The target was a DUF6699 domain-containing protein from the fungal family Atheliaceae, possibly a single domain of a longer chain. Its binding site combined strands, loops and helices, with both hydrophobic and charged side chains.

Target sequence: MHLHDITVNDQIAFTSPTTSRIPSCPLIWDLRDPPSTAAQLVPSHTRTSTSISATPRPRTRLPSEPATSPPVSALHIKCGLFSANRWRMSAHNARGVTVSDVLCTIHATVHVPLTKAEWAAMSDKQHARVKRAYDARWQGAKHPERERAEGLRRVDALLGCTRFGGLIMSFEKDFECVLSLTRSSMG

The starting design was a helical minibinder of 66 residues: MSEEDEEILQEVPHLVNAIENLVDRTGGGLDAEEAVRYVIEAKKKGASHDEIFEELNKREKEVDNR

Predicted structure:
């Protein structure tokens, strides 16, 4: 198998027209929320000759679909928005890494408490921005006092750039991809 | 920007996306044109994603330390 034969599932792929700054990934997911909240972008219409409920429906088995074609047993994920040490992530599944495996791996990685070393590497301006992101997260949470008490998480260091933007295969190493993120509309 | 430069950028839209996010994260302090030019030149020299991200994060930190 050549490295270029692996493609990312079209519902979680990063695609951007050459003239557009906005990713066109169909999956709607904020990394601050559990993967179960991820939703598929619903097209505004469908061509149909027979249905009065003519809107396309989300693929109900998307979470169990392979993350790549062909399926792979390990998928390594990196993101340039994660600090200089880059929180490396690997999804593993002997039966083939699924979409759910990828989302769960990303979510688990960014919900680790922010370490003292990571905090110390930030400037005073970055500290203020991270605290604002943390405040926005716990104040909007289902259980605000619990989230506040648990403290800063790595996801707060993304400074509101927490919308899943999709994956693109890296041709630099086998089974490696790059995660893109975009700004969340409501922090 | 040359046609070669635009072709390079078309191959790395995820790096352009990362630059846009870093510019936003610094409140506009990171210079987008300089970062894009860096990425273009780095790709011409065969730099890896790790090398490019490390340099972009370094530039972000330098801006924030002013």
């Amino acid at each position: 198998m050549h490295l270029h034969d692996i493609t990312v599932n079209d519902q979680i792929a990063f695609t951007s027209p050459t003239t557009s700054r906005i990713p066109s990934c169909p999956l709607i997911w904020d990394l601050r929320d559990p993967p179960s909240t991820a939703a598929q972008l619903v097209p505004s219409h469908t061509r149909t000759s027979t249905s009065i409920s003519a809107t396309p429906r989300p693929r109900t088995r998307l979470p169990s679909e392979p993350a790549t074609s062909p399926p792979v047993s390990a998928l390594h994920i990196k993101c340039g928005l994660f600090s200089a040490n880059r929180w490396r992530m690997s999804a593993h599944n002997a039966r083939g890494v699924t979409v759910s495996d990828v989302l769960c791996t990303i979510h688990a990685t960014v919900h680790v408490p922010l370490t003292k070393a990571e905090w110390a590497a930030m400037s005073d301006k970055q500290h203020a921005r991270v605290k604002r992101a943390y405040d926005a997260r716990w104040q909007g949470a289902k259980h605000p006092e619990r989230e506040r008490a648990e403290g800063l998480r790595r996801v707060d260091a993304l400074l509101g750039c927490t919308r899943f933007g999709g994956l693109i295969m890296s041709f630099e190493k086998d089974f490696e991809c790059v995660l893109s993120l975009t700004r969340s509309s409501m922090g | 920007m040359s046609e070669e430069d635009e072709e390079i950028l078309q191959e790395v839209p995820h790096l352009v996306n990362a630059i846009e996010n870093l510019v936003d994260r610094t409140g506009g302090g990171l210079d987008a044109e300089e970062a894009v030019r860096y990425v273009i030149e780095a790709k011409k020299k065969g730099a890896s994603h790790d090398e490019i991200f490390e340099e972009l994060n370094k530039r972000e930190k330098e801006v924030d330390n002013r």

All structures and outcomes here were computed, not measured. Each round mutated the incumbent, the best binder so far, which stayed in place unless a replacement is stated.

Round one combined R25N, G27L, S48M and E54R, and predicted binding deteriorated sharply. The binder's Arg25, in helix 2, had lain against the target's Leu81 and Leu159 and hydrogen-bonded to the Leu81 backbone. The shorter asparagine gave up Leu81, though its backbone bonded to the target's Arg129. That lost reach may have mattered, but the mutations were not separated.

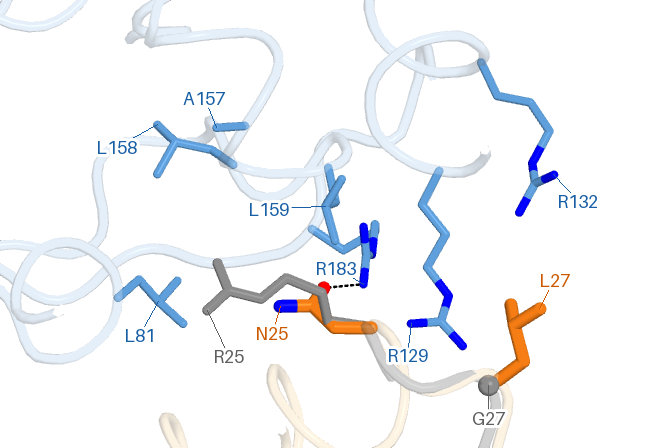
R25N and G27L near the target's Leu81, Arg129 and Leu159, with old side chains gray, new ones orange and target residues blue. In every panel, a dashed line is a polar contact in that particular model; the text counts only contacts that most of the models share.

As far as predicted binding went, N65V in round two was detrimental. Both asparagine and valine, at the end of helix 4, only grazed the target's Ser123, so the contacts did not explain the decline.

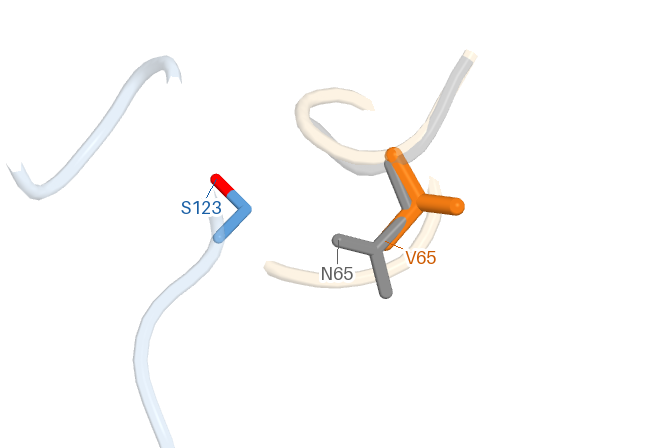
N65V beside the target's Ser123.

As a result of Q10Y and T26D in round three, much of the predicted affinity was lost. The binder's Gln10 had held no lasting contact, and its Thr26 had only brushed the target's Arg129. The variant could not be placed reliably, leaving the cause unclear.

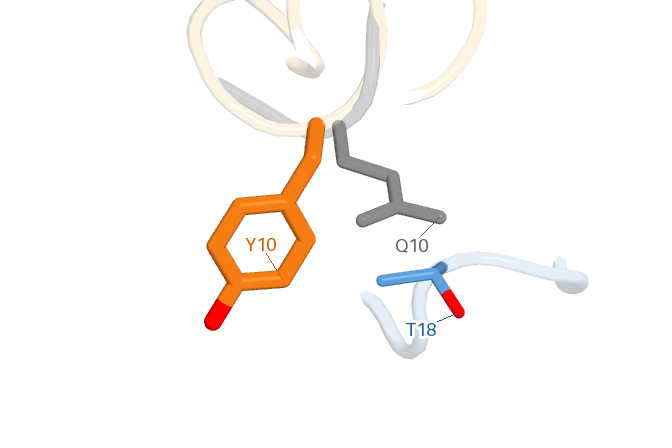
Q10Y near the target's Thr18, with the variant laid onto the earlier pose.

Were the binder to take on D50Q, as in round four, the expected result would be a large loss of binding. Asp50, in helix 4, had formed a salt bridge with the target's Lys78, which neutral glutamine hardly reached. This lone mutation suggested that the negative charge mattered, although packing on the target's Phe14 and Val178 also slipped.

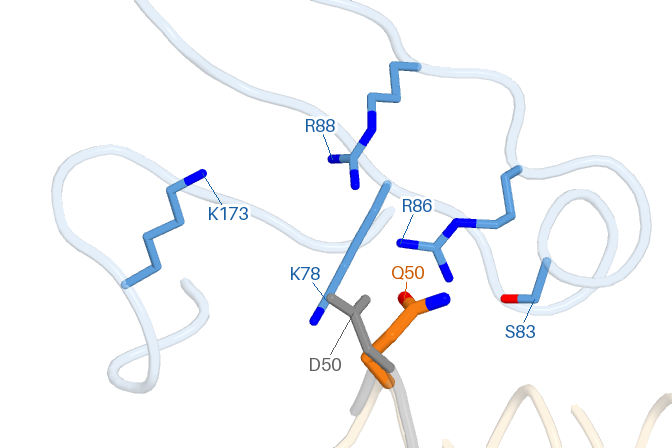
D50Q among the target's Lys78, Arg86, Arg88 and Lys173.

Round five brought N21D, D24N, R25K and K61R, and modelled binding fell steeply. The binder's Asp21 gained a hydrogen bond to the target's Ser180. Lys25 spread across the target's Leu81, Leu158, Leu159 and Cys161, but lacked arginine's bond to the Leu81 backbone. A charged tip may have suited that greasy patch poorly, though no mutation could be blamed individually.

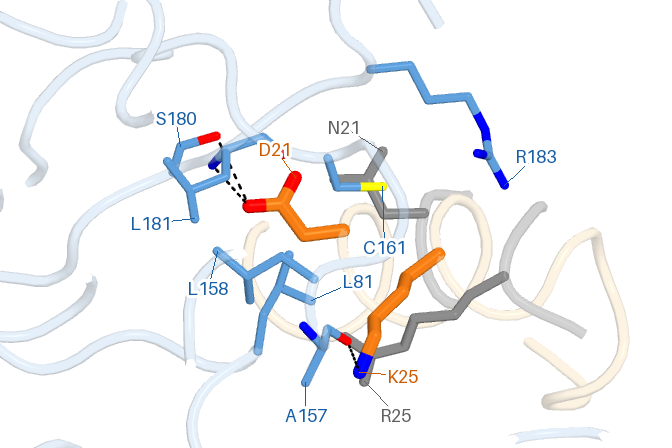
R25K and N21D near the target's Leu81, Leu158, Cys161 and Ser180.

For predicted binding, round six's H14N, E20Y, F53M and K61R were strongly detrimental. The binder's His14 had rested on the target's Phe14, Ile168 and Val178, whereas asparagine scarcely met that surface. In helix 4, Phe53 had covered the target's Cys79, Gly80, Arg86 and Val178, and methionine kept only Gly80. Losing these flat rings plausibly thinned the interface.

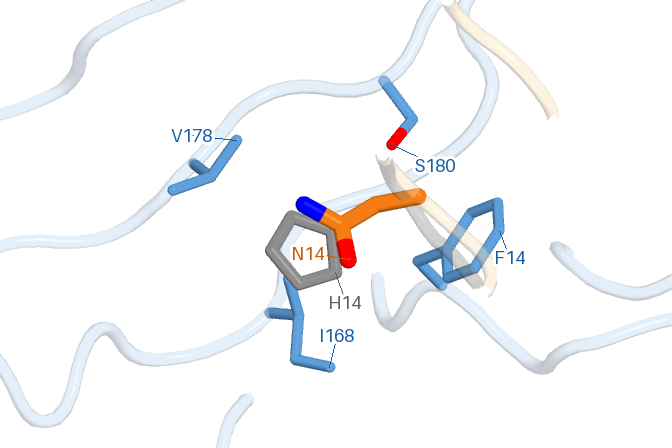
H14N facing the target's Phe14, Ile168, Val178 and Ser180.

With E11A, V12T, H49E and E54A in round seven, predicted affinity was neither gained nor lost. Replacing His49 in helix 4 with glutamate added a salt bridge to the target's Lys78, but put like charges together at the target's Glu172, so the effects may have cancelled. The other mutated positions made little or no contact.

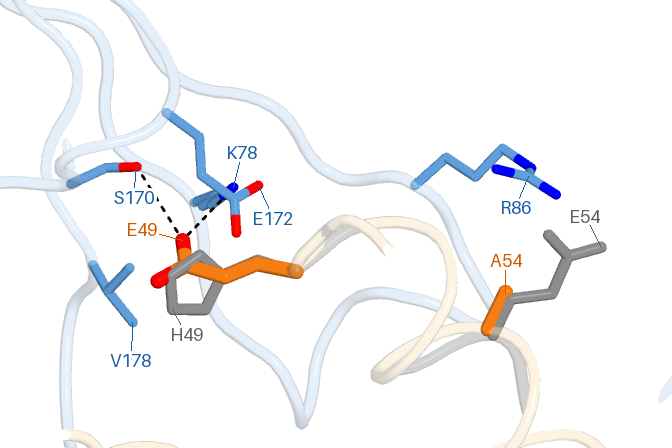
H49E and E54A near the target's Lys78, Arg86 and Glu172.

Adopting N57L in round eight would, by prediction, weaken binding greatly. The amide of Asn57, in helix 4, had hydrogen-bonded to the backbone of the target's Gly80. Leucine has no polar side-chain group and merely skimmed that loop, so a positioning bond had probably been removed.

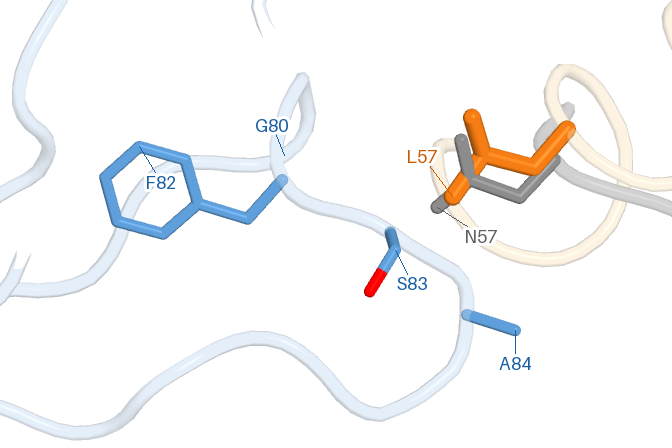
N57L beside the target's Gly80, Phe82, Ser83 and Ala84.

Round nine paired N17Q with H49D, and predicted binding improved. In helix 2, the longer Gln17 kept its hold on the target's Phe14 and also reached Thr182. The binder's Asp49 retained a backbone hydrogen bond to the target's Glu172, despite their like charges. Glutamine's added reach was a plausible, unisolated explanation. Both mutations entered the new incumbent.

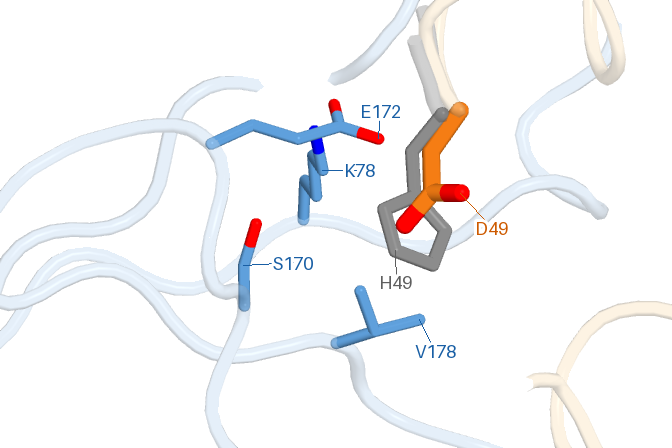
H49D near the target's Lys78, Ser170, Glu172 and Val178.

In round ten, Q10F, E20V, N21K and V63K were highly detrimental to computed binding. Of the residues replaced, only Asn21 had been well engaged, touching the target's Leu81 and Cys161 and bonding to the Leu181 backbone. A long, charged lysine may have fitted badly, but no dependable pose emerged to show it.

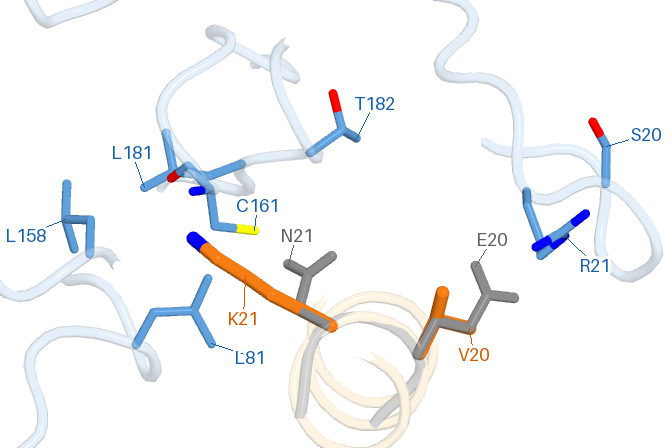
N21K and E20V near the target's Leu81, Cys161 and Leu181, with the variant laid onto the earlier pose.

Following H14L in round eleven, predicted affinity dropped heavily. Leucine kept histidine's contacts with the target's Ile168 and Val178 and added Phe14 and Ser180. Elsewhere, new polar contacts formed, but the binder's Arg25 lost its bond to the target's Leu81 and Phe53 left the target's Val178. Leucine may have shifted the whole binder, so richer local packing was a poor guide.

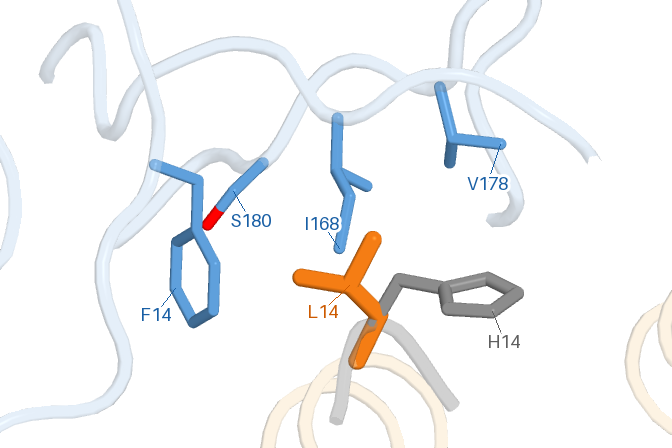
H14L against the target's Phe14, Ile168, Val178 and Ser180.

Taking on P13I in round twelve would be expected to cost much of the binding. Pro13, at the start of helix 2, had touched the target's Phe14 and Ile168. Isoleucine kept only Phe14, and the binder's His14 also lost Ile168. Proline's rigid ring probably helped to set this end of the helix.

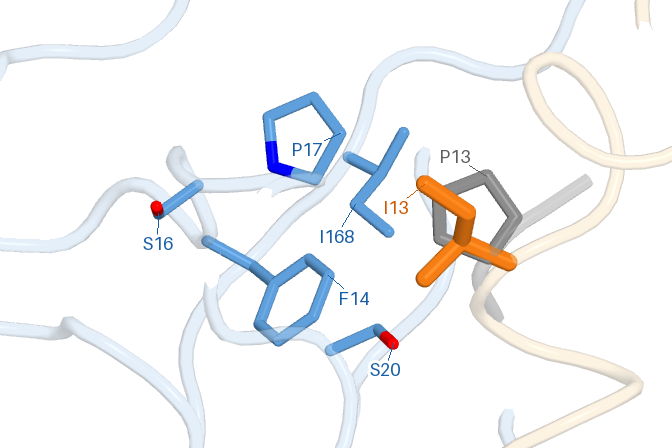
P13I near the target's Phe14, Ser16 and Ile168.

Round thirteen introduced Q10R and E20R, and predicted binding persisted essentially unchanged. Neither original side chain had engaged the target, and of the arginines only Arg20 brushed it, at Pro17. Both positions seemed peripheral enough to tolerate a positive charge.

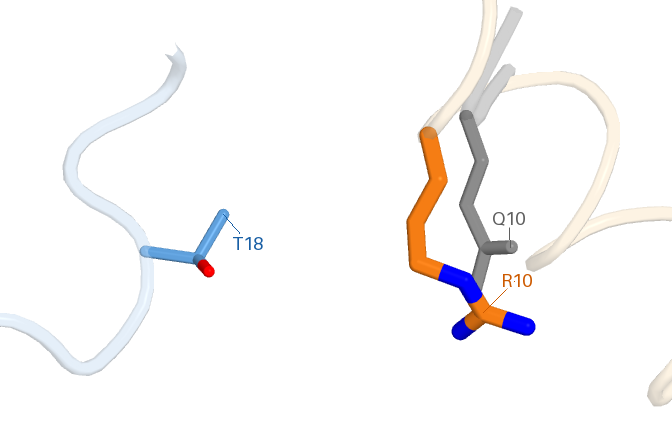
Q10R near the target's Thr18.

Where modelled binding was concerned, round fourteen's P13A, D24E, E60L and V63M were very damaging. They replaced the proline again, along with the binder's Asp24, by then in a salt bridge with the target's Arg183. Either change might have contributed, but the complex was too uncertain to tell.

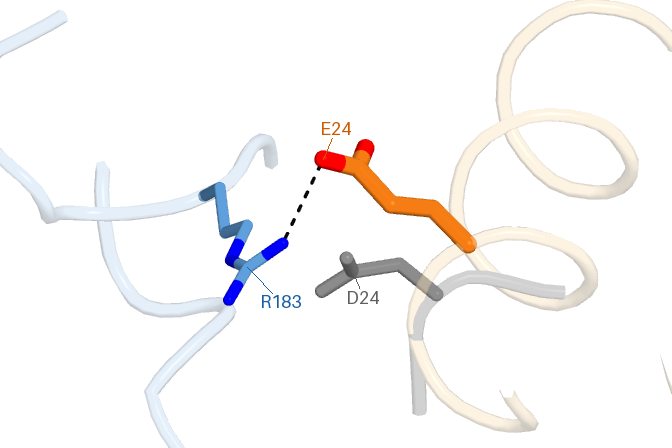
D24E beside the target's Arg183.

After N21M, S48Q, D49N and V63Q in round fifteen, a great deal of predicted affinity was lost. The binder's Asn21 had sat on the target's Leu81 and Cys161, and its Asp49 on the target's Glu172. With no trustworthy placement for the variant, its contacts offered no explanation.

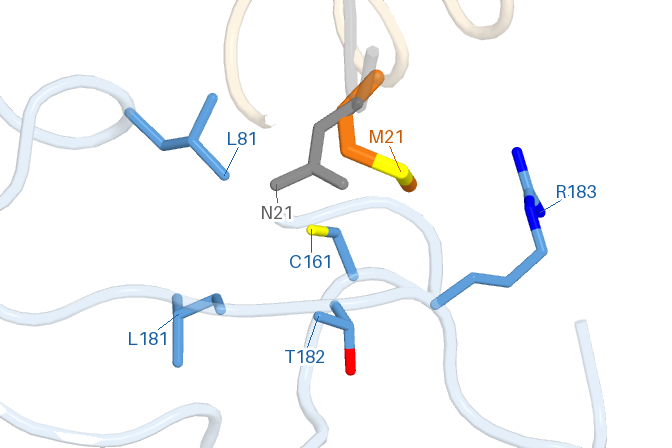
N21M near the target's Leu81, Cys161 and Leu181.

Were the binder to carry round sixteen's R25F and F53N, predicted binding would be far weaker. Its Phe25 met the target's Arg129, Leu159 and Cys161 but not Leu81. Its Asn53 hardly touched the target's Gly80 and missed Val178, and its Asn21 and Asn57 lost their bonds to the target backbone. This again suggested a need for the ring at position 53, though R25F may have shared the blame.

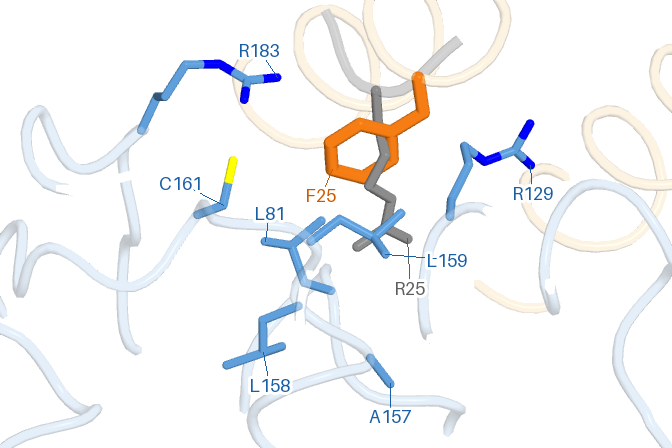
R25F among the target's Leu81, Arg129, Leu159 and Cys161.

Round seventeen combined N21D, G27E, G29E and V36L, and computed binding improved. In the loop after helix 2, Gly27 had made no lasting contact, whereas Glu27 formed a salt bridge with the target's Arg129. The binder's Asp21 stayed on the target's Leu81 and Cys161 but lost the bond to Leu181, while Glu29 and Leu36 stayed clear of the target. Since N21D had also appeared in round five's decline, the new salt bridge was the likelier benefit. All four mutations passed into the new incumbent.

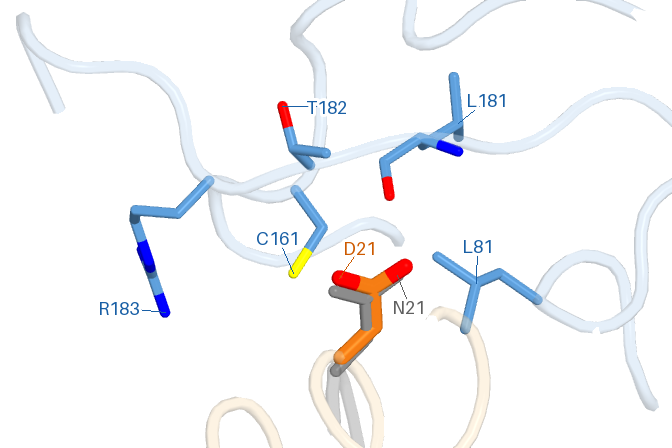
N21D near the target's Leu81, Cys161, Leu181 and Arg183.

As far as predicted binding went, R25M in round eighteen was beneficial. Methionine surrendered arginine's hydrogen bond to the target's Leu81, but kept the packing on Leu81 and Leu159 and added Leu158 and Cys161. Lysine had reached the same residues in round five, so methionine's advantage probably lay in being uncharged as well as long and flexible. It became the incumbent.

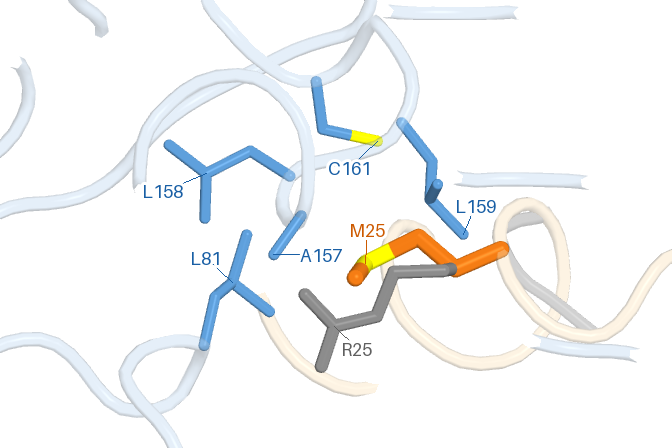
R25M against the target's Leu81, Leu158, Leu159 and Cys161.

That last incumbent was the best design overall, carrying N17Q, N21D, R25M, G27E, G29E, V36L and H49D. It was predicted to bind far better than the start, with a confidently modelled interface.

Final sequence: MSEEDEEILQEVPHLVQAIEDLVDMTEGELDAEEALRYVIEAKKKGASDDEIFEELNKREKEVDNR

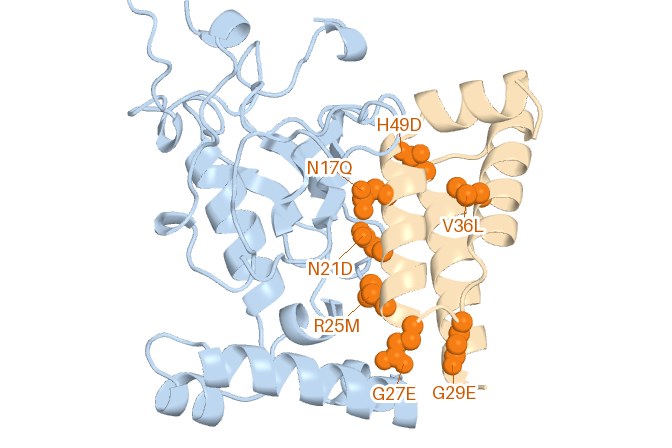
The whole final complex, with the target pale blue, the binder pale orange and side chains that differ from the start as orange spheres.

The predictions favored a flexible, uncharged hydrophobe at binder position 25, covering the target's Leu81, Leu158, Leu159 and Cys161. They favored keeping the binder's Pro13 and His14 against the surface formed by the target's Phe14, Ile168 and Val178, and its Asn57 bonded to the target's Gly80 backbone. An aromatic ring at position 53, glutamine at 17 and a short polar residue at 21 also appeared suitable, though only from combined mutations.

Around that core, the predictions favored acidic binder residues facing basic target ones. The best supported was Asp50 against the target's Lys78. In the final model, the binder's Asp24 also paired with Arg183, its Glu27 with Arg129 and Arg132, its Glu29 with Lys125, and its Asp64 with Arg129. The changes to avoid were neutralizing Asp50 and putting branched hydrophobes at binder positions 13, 14, 57 or 65, even where they seemed to add packing.